# Shaping a nanobody against IorB

The target is a Bacillota sequence from indolepyruvate oxidoreductase subunit IorB: MGRDTRRIMFAGVGGQGIILATRVLAGGLIAAGYDVKSSEVHGMAQRGGSVVTQLSFGTKVYSPLVGAGAVDILVSMERLEALRYVHFLKRNGTLLVNLKKIPSLPVLTGSVAYPEDLVDRLKAYPVSLYLVDADREAEKLGNIRVMNIVLLGGLVKLAGLEGVVDWPEVIARSVKPQYREINVRAFEAGKRLV

The starting binder is a 116-residue nanobody (VHH): EVQLVESGGGQVETGGSLRLSCQASGSISSLDHVAWFRQRPGKEREFVATIRISTGITTYGSSVKGRFTISRDNAKSTVYLQMNSLKPEDTAVYYCYAQKGFRTSWGQGTQVTVSS

Modelled complex:
């Protein structure tokens, strides 16, 4: 395993734009000259189910696979998904959590309770925890669908990656022309939240 | 944490040139990236140029490509921004940025003013 390899994981629920956020991140890091390996868990991408992506980057990456306690930064687009995957984080790793609550079908039908103390449980882990409301920021910009890029902005700042590439340019080439401006604004808003 | 000190700012006429320097408190050879950002009046801080120290690979913002050149001198622990064909729109405070792993540092900034 490469000595300078850093590992980022995204977790959330289907429909939250995790794949696009991962693709933008990978594209920017490739443009910056990093070796990048990523994996996506497609069997969990059913509507309402967990979606997870993993990305490793560095001078040379030998394997995209990560074990428990090997992730440097976990970005969770939904509260419960953060708790589900927090064990992948290194001690003192960074946990960025969007405060969105998306109850699963068993929760909506009353078969399983959504944990009320979820944030308190997360605070007990030996991690650097950041809680943001990316959905609210996206709503203020006029399009809820850019909440994923709000979270990407927070991630880029927390990961110390702001100056490795022109991220607005990477974002602009990754989305349709009519969505370029709002996605760049979402990215910049995300940097301000952390 | 590395400390960064920018210098070389000042006033210059349209079409002129300036060279900015960013001196690091330690060796830059251990850094991953050194970059320049700028903040124009009333605008957010924006990317200008970056150099990956280990490879020398550079990337430029679209508004400065072809006019600005980032370079380094490892022996002096310094990164430069050569700014040619300056325009009034290049008027800004220019900031040096350094990154190693997850750690980042920003300089205090140096003012560049381009007059008509």
């Amino acid at each position: 395993m490469g000595r300078d390899t850093r590992r980022i994981m995204f977790a959330g629920v289907g429909g939250q734009g995790i794949i696009l956020a991962t693709r933008v991140l990978a594209g920017g890091l490739i443009a910056a000259g990093y070796d990048v390996k990523s994996s996506e868990v497609h069997g969990m991408a059913q509507r309402g189910g967990s979606v997870v992506t993993q990305l490793s980057f560095g001078t040379k990456v030998y394997s995209p696979l990560v074990g428990a306690g090997a992730v440097d930064i976990l970005v969770s687009m939904e509260r419960l998904e953060a708790l589900r995957y927090v064990h992948f984080l290194k001690r003192n790793g960074t946990l960025l959590v969007n405060l969105k609550k998306i109850p699963s079908l068993p929760v909506l039908t009353g078969s399983v309770a959504y944990p009320e103390d979820l944030v308190d449980r997360l605070k007990a882990y030996p991690v650097s925890l950041y809680l943001v409301d990316a959905d609210r920021e996206a709503e203020k910009l006029g399009n809820i669908r850019v909440m994923n890029i709000v979270l990407l902005g927070g991630l880029v700042k927390l990961a110390g990656l702001e100056g490795v590439v022109d991220w607005p340019e990477v974002i602009a080439r990754s989305v349709k022309p009519q969505y370029r401006e709002i996605n760049v604004r979402a990215f910049e808003a995300g940097k301000r939240l952390v | 944490e590395v400390q960064l000190v920018e210098s070389g700012g000042g006033q210059v006429e349209t079409g002129g040139s300036l060279r900015l320097s960013c001196q690091a408190s330690g060796s830059i050879s251990s850094l991953d990236h050194v970059a320049w950002f700028r903040q124009r009046p009333g605008k957010e801080r924006e990317f200008v140029a970056t150099i990956r120290i280990s490879t020398g690979i550079t990337t430029y913002g679209s508004s400065v490509k072809g006019r600005f050149t980032i370079s380094r001198d490892n022996a002096k622990s310094t990164v430069y921004l050569q700014m040619n064909s300056l325009k009034p729109e290049d008027t800004a405070v220019y900031y040096c940025y350094a990154q190693k792993g997850f750690r980042t540092s920003w300089g205090q900034g140096t003012q560049v003013t381009v007059s008509s």

The site combines target loops (Gly33, Tyr34, Asp72 and much of Gly160 to Asp166) with strand residues Arg6 and Ile73 and helical residues including Ala32, Ala159 and Arg192. Numbering runs sequentially along each chain, without an antibody scheme.

Every structure and binding change here is a computational prediction, and none has been observed experimentally. Each design is compared with its parent, the best design so far.

## Design 1

We begin with p.Arg52Lys and p.Phe102Leu, whose predicted effect is strongly unfavorable for binding. In CDR3, Phe102 lies against the target's Arg6, Asp72, Ile73 and Ala159, while the smaller leucine reaches only Ala159. In CDR2, lysine rests on target Gly33 but loses arginine's hydrogen bond to that backbone and its packing on Tyr34. Either loss could matter.

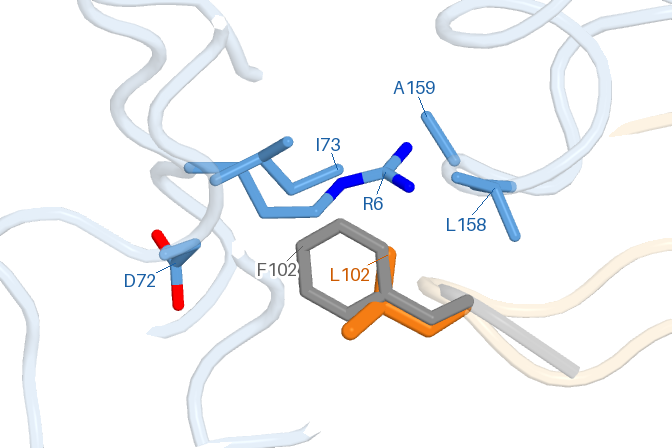
The p.Phe102Leu mutation (old side chain gray, new orange) beside target Arg6, Asp72, Ile73 and Ala159 (blue). The close-ups each come from a single predicted structure, whose polar contacts are dashed; the text goes by what most predictions agree on, which may be fewer bonds.

## Design 2

With p.Tyr97Ile and p.Gln99Asn in CDR3, the binder is predicted to outbind its parent. Tyr97 hydrogen-bonds to the target backbone at Gly160, Glu162 and Gly163, whereas isoleucine makes no lasting contact. Gln99 only grazes the target, but the shorter asparagine bonds to the Gly160 backbone.

Asparagine may suit this loop better, though the contacts don't explain why losing tyrosine's bonds is tolerated. Both mutations carry forward.

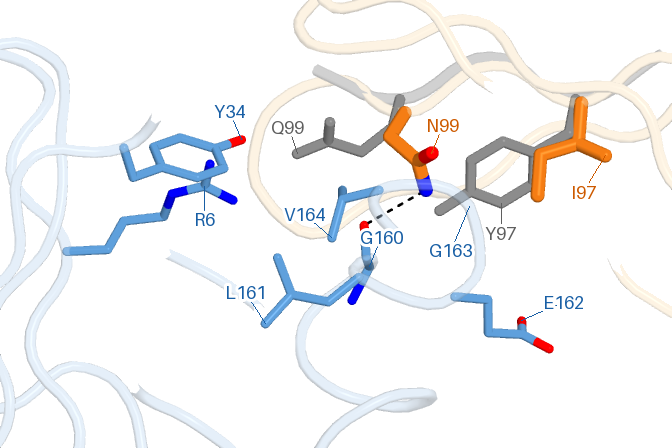
The p.Tyr97Ile and p.Gln99Asn mutations near target Gly160, Glu162 and Gly163.

## Design 3

Consider p.Thr50Ile and p.Arg103Tyr, which greatly worsen predicted binding. The model cannot place this binder with confidence. In the parent, Thr50 in CDR2 hydrogen-bonds to the backbone of target Gly163, which isoleucine's side chain cannot do. Arg103 in CDR3 has no steady contact to lose, so suspicion leans toward position 50.

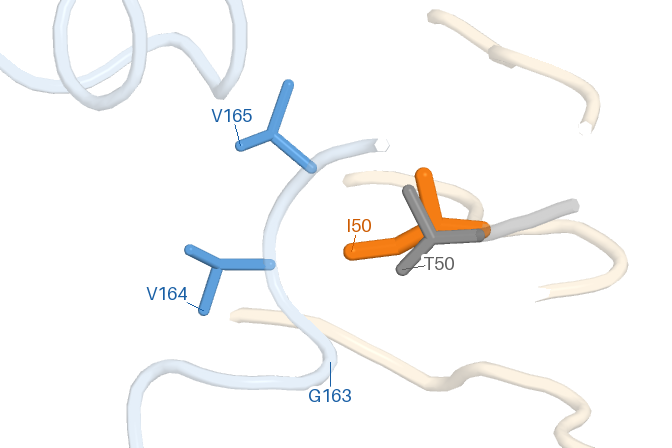
The p.Thr50Ile mutation beside target Gly163, Val164 and Val165.

## Design 4

Taken together, p.Thr50Asp and p.Thr104Ala may well bind far less tightly than the parent, according to the model. No reliable pose emerges. Thr104 in CDR3 merely brushes target Gly160. At position 50, aspartate is polar but normally cannot donate a hydrogen bond as threonine does, and its charge may be costly against the Gly163 backbone.

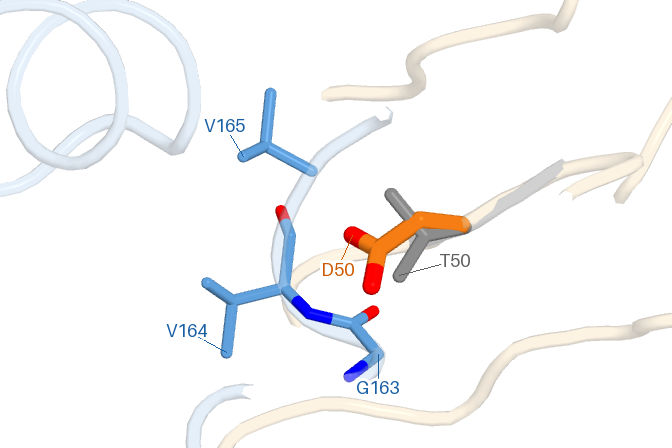
The p.Thr50Asp mutation, laid onto the parent's pose, near target Gly163, Val164 and Val165.

## Design 5

Once p.His33Tyr and p.Ala35Val are made in CDR1, the binder is expected to grip more loosely. His33 sits against target Tyr34 and Val164. Tyrosine keeps Val164 but trades Tyr34 for backbone hydrogen bonds at Gly160 and Gly163. Valine touches Gly163 as alanine does.

The binder's Asp32 also loses its salt bridge to target Arg6, perhaps because the added bulk shifts CDR1.

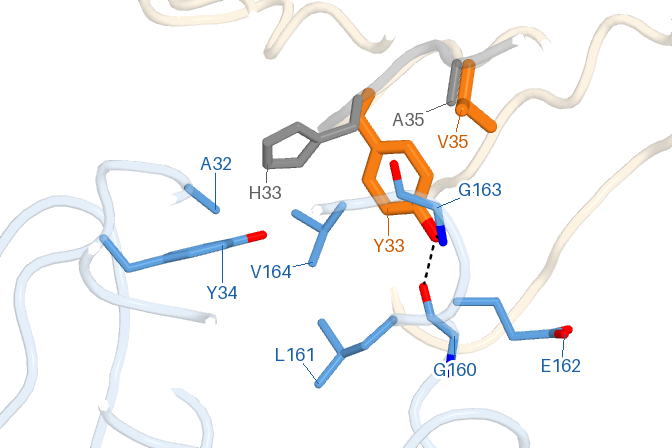
The p.His33Tyr and p.Ala35Val mutations near target Tyr34, Gly160, Gly163 and Val164.

## Design 6

For p.His33Leu and p.Arg52Lys, the computed effect is highly unfavorable. The parent's His33 and Arg52 both lean on target Tyr34, and the arginine hydrogen-bonds to Thr59 and the Gly33 backbone. Leucine and lysine may be unable to reproduce this arrangement, but the pose is too uncertain to tell.

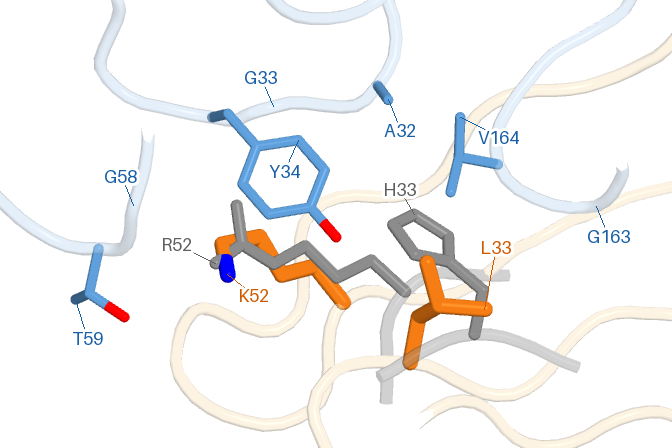
The p.His33Leu and p.Arg52Lys mutations near target Gly33, Tyr34, Thr59 and Val164.

## Design 7

With p.Asp32Gly and p.Asn99Gly in place, the binder falls far short of its parent in the prediction. Asp32's salt bridge to target Arg6 disappears, as does Asn99's hydrogen bond to the Gly160 backbone. Neither glycine holds a contact, and both may make their loops floppier.

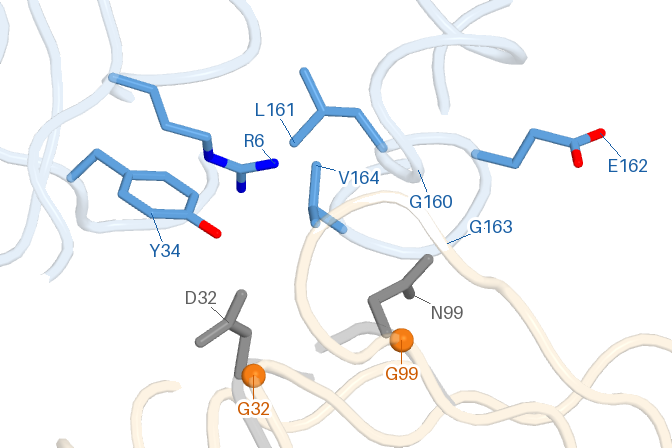
The p.Asp32Gly and p.Asn99Gly mutations near target Arg6 and Gly160.

## Design 8

Next come p.His33Gly and p.Arg52Met, which leave predicted binding about where it is. Glycine gives up histidine's packing on target Tyr34 and Val164, and methionine forfeits arginine's hydrogen bonds. However, methionine settles against Ala32, Tyr34 and Val164, plausibly filling in for the missing ring.

The binder's Asn99 exchanges its Gly160 bond for packing on Val164. The parent stays.

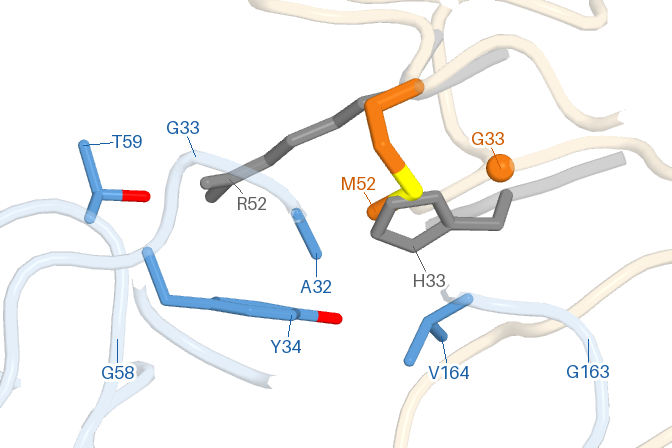
The p.His33Gly and p.Arg52Met mutations near target Ala32, Tyr34 and Val164.

## Design 9

As a pair, p.Arg52Gln and p.Thr104Val may well bind more tightly than the parent, the model suggests. Glutamine drops arginine's hydrogen bonds and Tyr34 contact and simply rests on target Gly33, while the binder's His33 gains a bond to the target's Ala32 backbone. Valine, shaped like threonine but nonpolar, packs on Gly160, which threonine only skims.

The shorter residue at 52 may let His33 settle, though either mutation could be responsible. Both pass into the new parent.

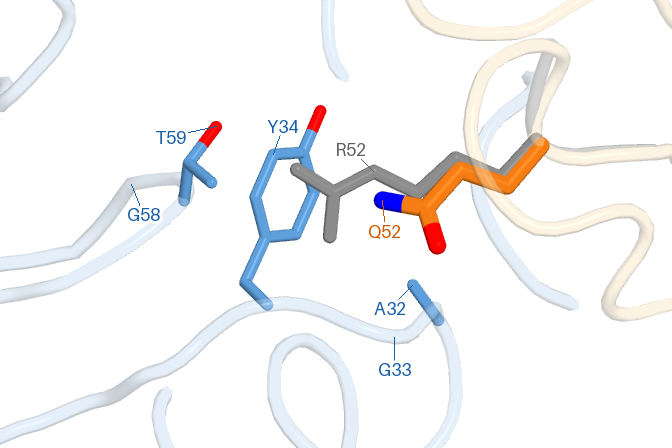
The p.Arg52Gln mutation beside target Ala32, Gly33, Tyr34 and Thr59.

## Design 10

After p.Gln52Gly and p.Val104Asn, the modelled grip is looser than the parent's. Glycine loses glutamine's contact with target Gly33. Asparagine still meets Gly160, though a polar amide may suit that spot less well than valine does.

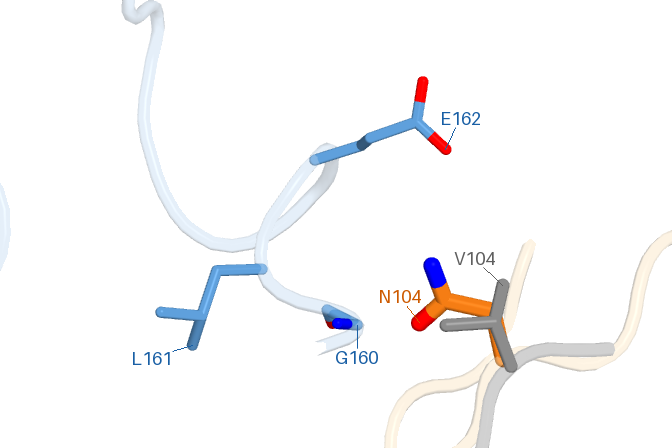
The p.Val104Asn mutation beside target Gly160, Leu161 and Glu162.

## Design 11

The predicted effect of p.His33Met and p.Gln52Phe is severely unfavorable, with no dependable pose. The parent's His33 hydrogen-bonds to target Tyr34 and the Ala32 backbone, and methionine is a poor substitute for that polar ring. Phenylalanine may also be too bulky where glutamine meets Gly33.

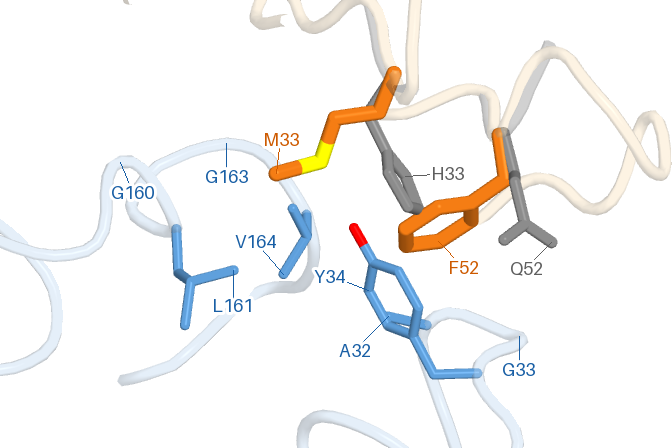
The p.His33Met and p.Gln52Phe mutations, laid onto the parent's pose, near target Ala32, Gly33 and Tyr34.

## Design 12

Carrying p.Asp32Tyr and p.Phe102Pro, the binder is computed to underperform its parent badly. Its placement is uncertain, but both original residues engage target Arg6. Tyrosine lacks the charge for a salt bridge, while proline has little of phenylalanine's reach and could distort CDR3.

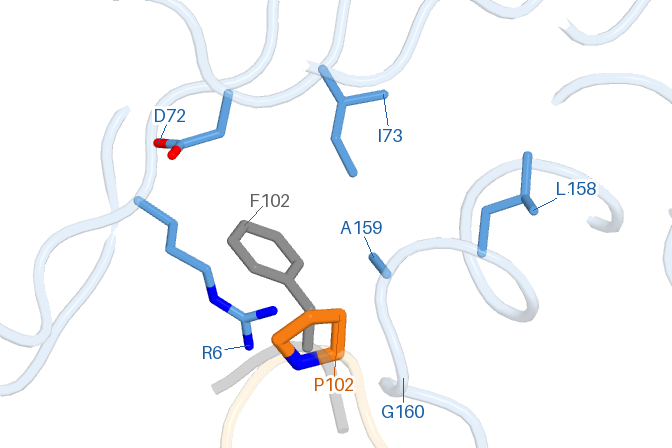
The p.Phe102Pro mutation near target Arg6, Asp72, Ile73 and Ala159.

## Design 13

Consider p.Gln52Arg and p.Asn99Gln, two reversions that sharply worsen predicted binding. Arginine regains its bond to the target's Gly33 backbone and its packing on Tyr34, but the binder's His33 loses its bond to Ala32. Gln99 again only grazes the surface, without asparagine's Gly160 bond.

With Ile97 still present, neither the original tyrosine nor Asn99 is there to hold the Gly160 backbone, which may explain the size of the drop.

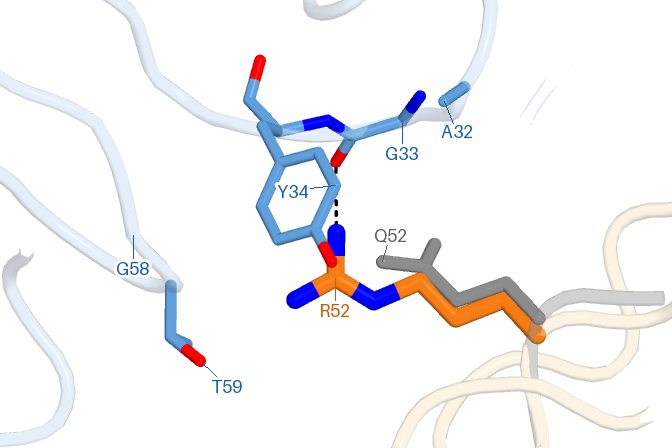
The p.Gln52Arg mutation beside target Ala32, Gly33, Tyr34 and Thr59.

## Design 14

Together, p.Thr50Asn and p.Phe102Gly are expected to bind much less tightly than the parent. Asparagine lies against target Gly163 and Val164 without threonine's hydrogen bond, and glycine all but abandons phenylalanine's patch.

The binder's His33 and framework Phe47 pick up packing around Gly163, but His33's hydrogen bonds and Asp32's salt bridge vanish. The whole interface seems to shift.

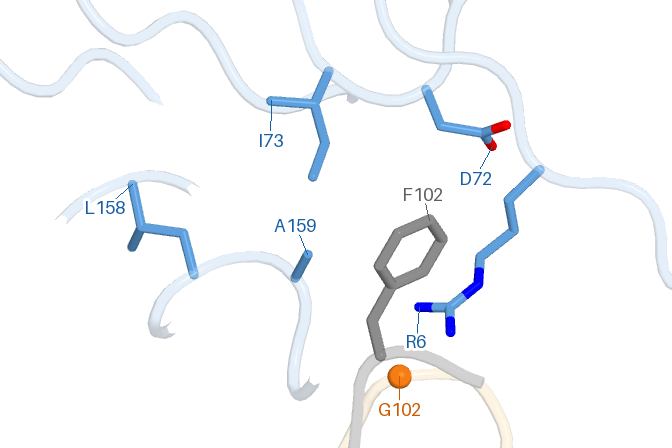
The p.Phe102Gly mutation near target Arg6, Asp72, Ile73 and Ala159.

## Design 15

Once p.Asp32Gln and p.Phe102Asn are made, the predicted grip is far weaker, and the model finds no convincing pose. Glutamine cannot match aspartate's charge against target Arg6. The small, polar asparagine is unlikely to cover Ile73 and Ala159 as an aromatic ring does.

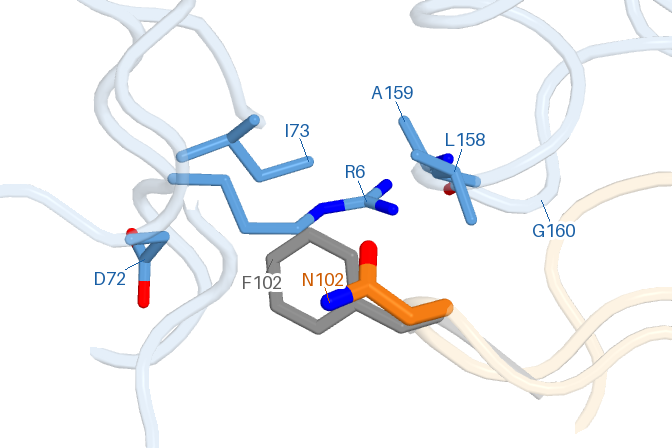
The p.Phe102Asn mutation, laid onto the parent's pose, near target Arg6, Asp72, Ile73 and Ala159.

## Design 16

For p.His33Leu and p.Gln52Lys, the modelled effect is strongly unfavorable. These are the residues tried in design 6, and again the pose is unresolved. Leucine cannot make histidine's hydrogen bonds to target Ala32 and Tyr34, and lysine puts a charge where neutral glutamine meets Gly33.

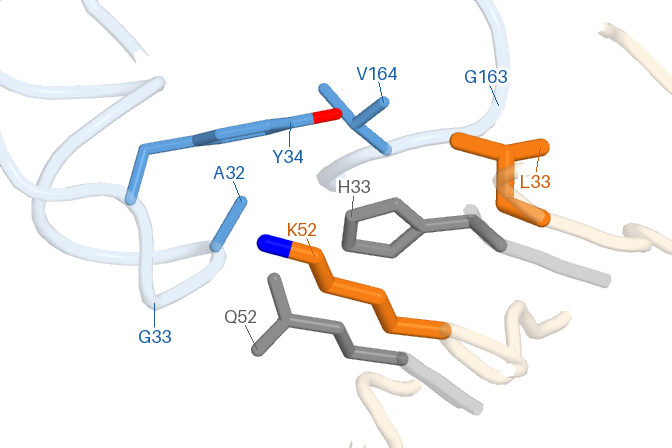
The p.His33Leu and p.Gln52Lys mutations near target Ala32, Gly33, Tyr34 and Val164.

## What this target wants

Design 9 is the best overall, combining p.Arg52Gln, p.Tyr97Ile, p.Gln99Asn and p.Thr104Val. It has a confidently modelled interface and is predicted to bind far better than the starting nanobody.

Its sequence is: EVQLVESGGGQVETGGSLRLSCQASGSISSLDHVAWFRQRPGKEREFVATIQISTGITTYGSSVKGRFTISRDNAKSTVYLQMNSLKPEDTAVYYCIANKGFRVSWGQGTQVTVSS

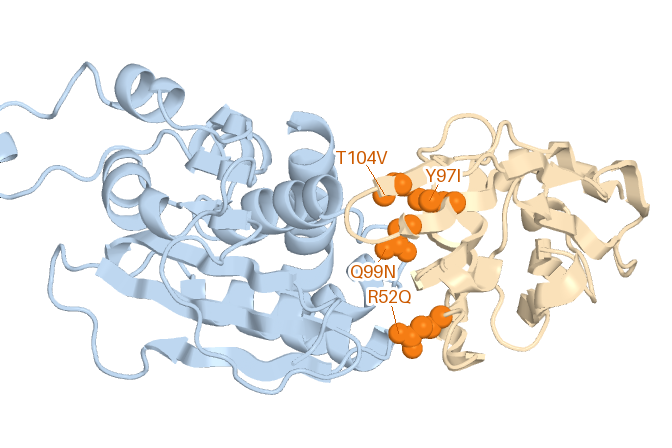
The final complex, with the target pale blue, the binder pale orange and the side chains that differ from the start as orange spheres.

Mutations always come in pairs here, so each position's role is an inference. Around target Arg6, the predictions favor an acidic Asp32 and an aromatic Phe102 that also covers Asp72, Ile73 and Ala159. Along the target's Gly160 to Gly163 loop, they favor short, neutral hydrogen-bonders, Thr50 and Asn99, with compact Ala35 and nonpolar Val104 alongside. Every design replacing Asp32, Thr50 or Phe102 fares far worse.

Near target Ala32 to Tyr34, the favored pairing is His33 with a neutral Gln52, although Gly33 with Met52 matches the earlier His33 and Arg52 pair. The framework's Phe37 and Phe47 pack on the target's Glu162 to Asp166 stretch, and its Glu44 pairs with Arg192 despite the nearby Glu188, but these positions go untested.

The predictions argue against losing the charge at 32, shrinking the ring at 102, or placing leucine or methionine at 33 and lysine at 52. They also discourage chasing hydrogen bonds for their own sake, since both improvements give some up.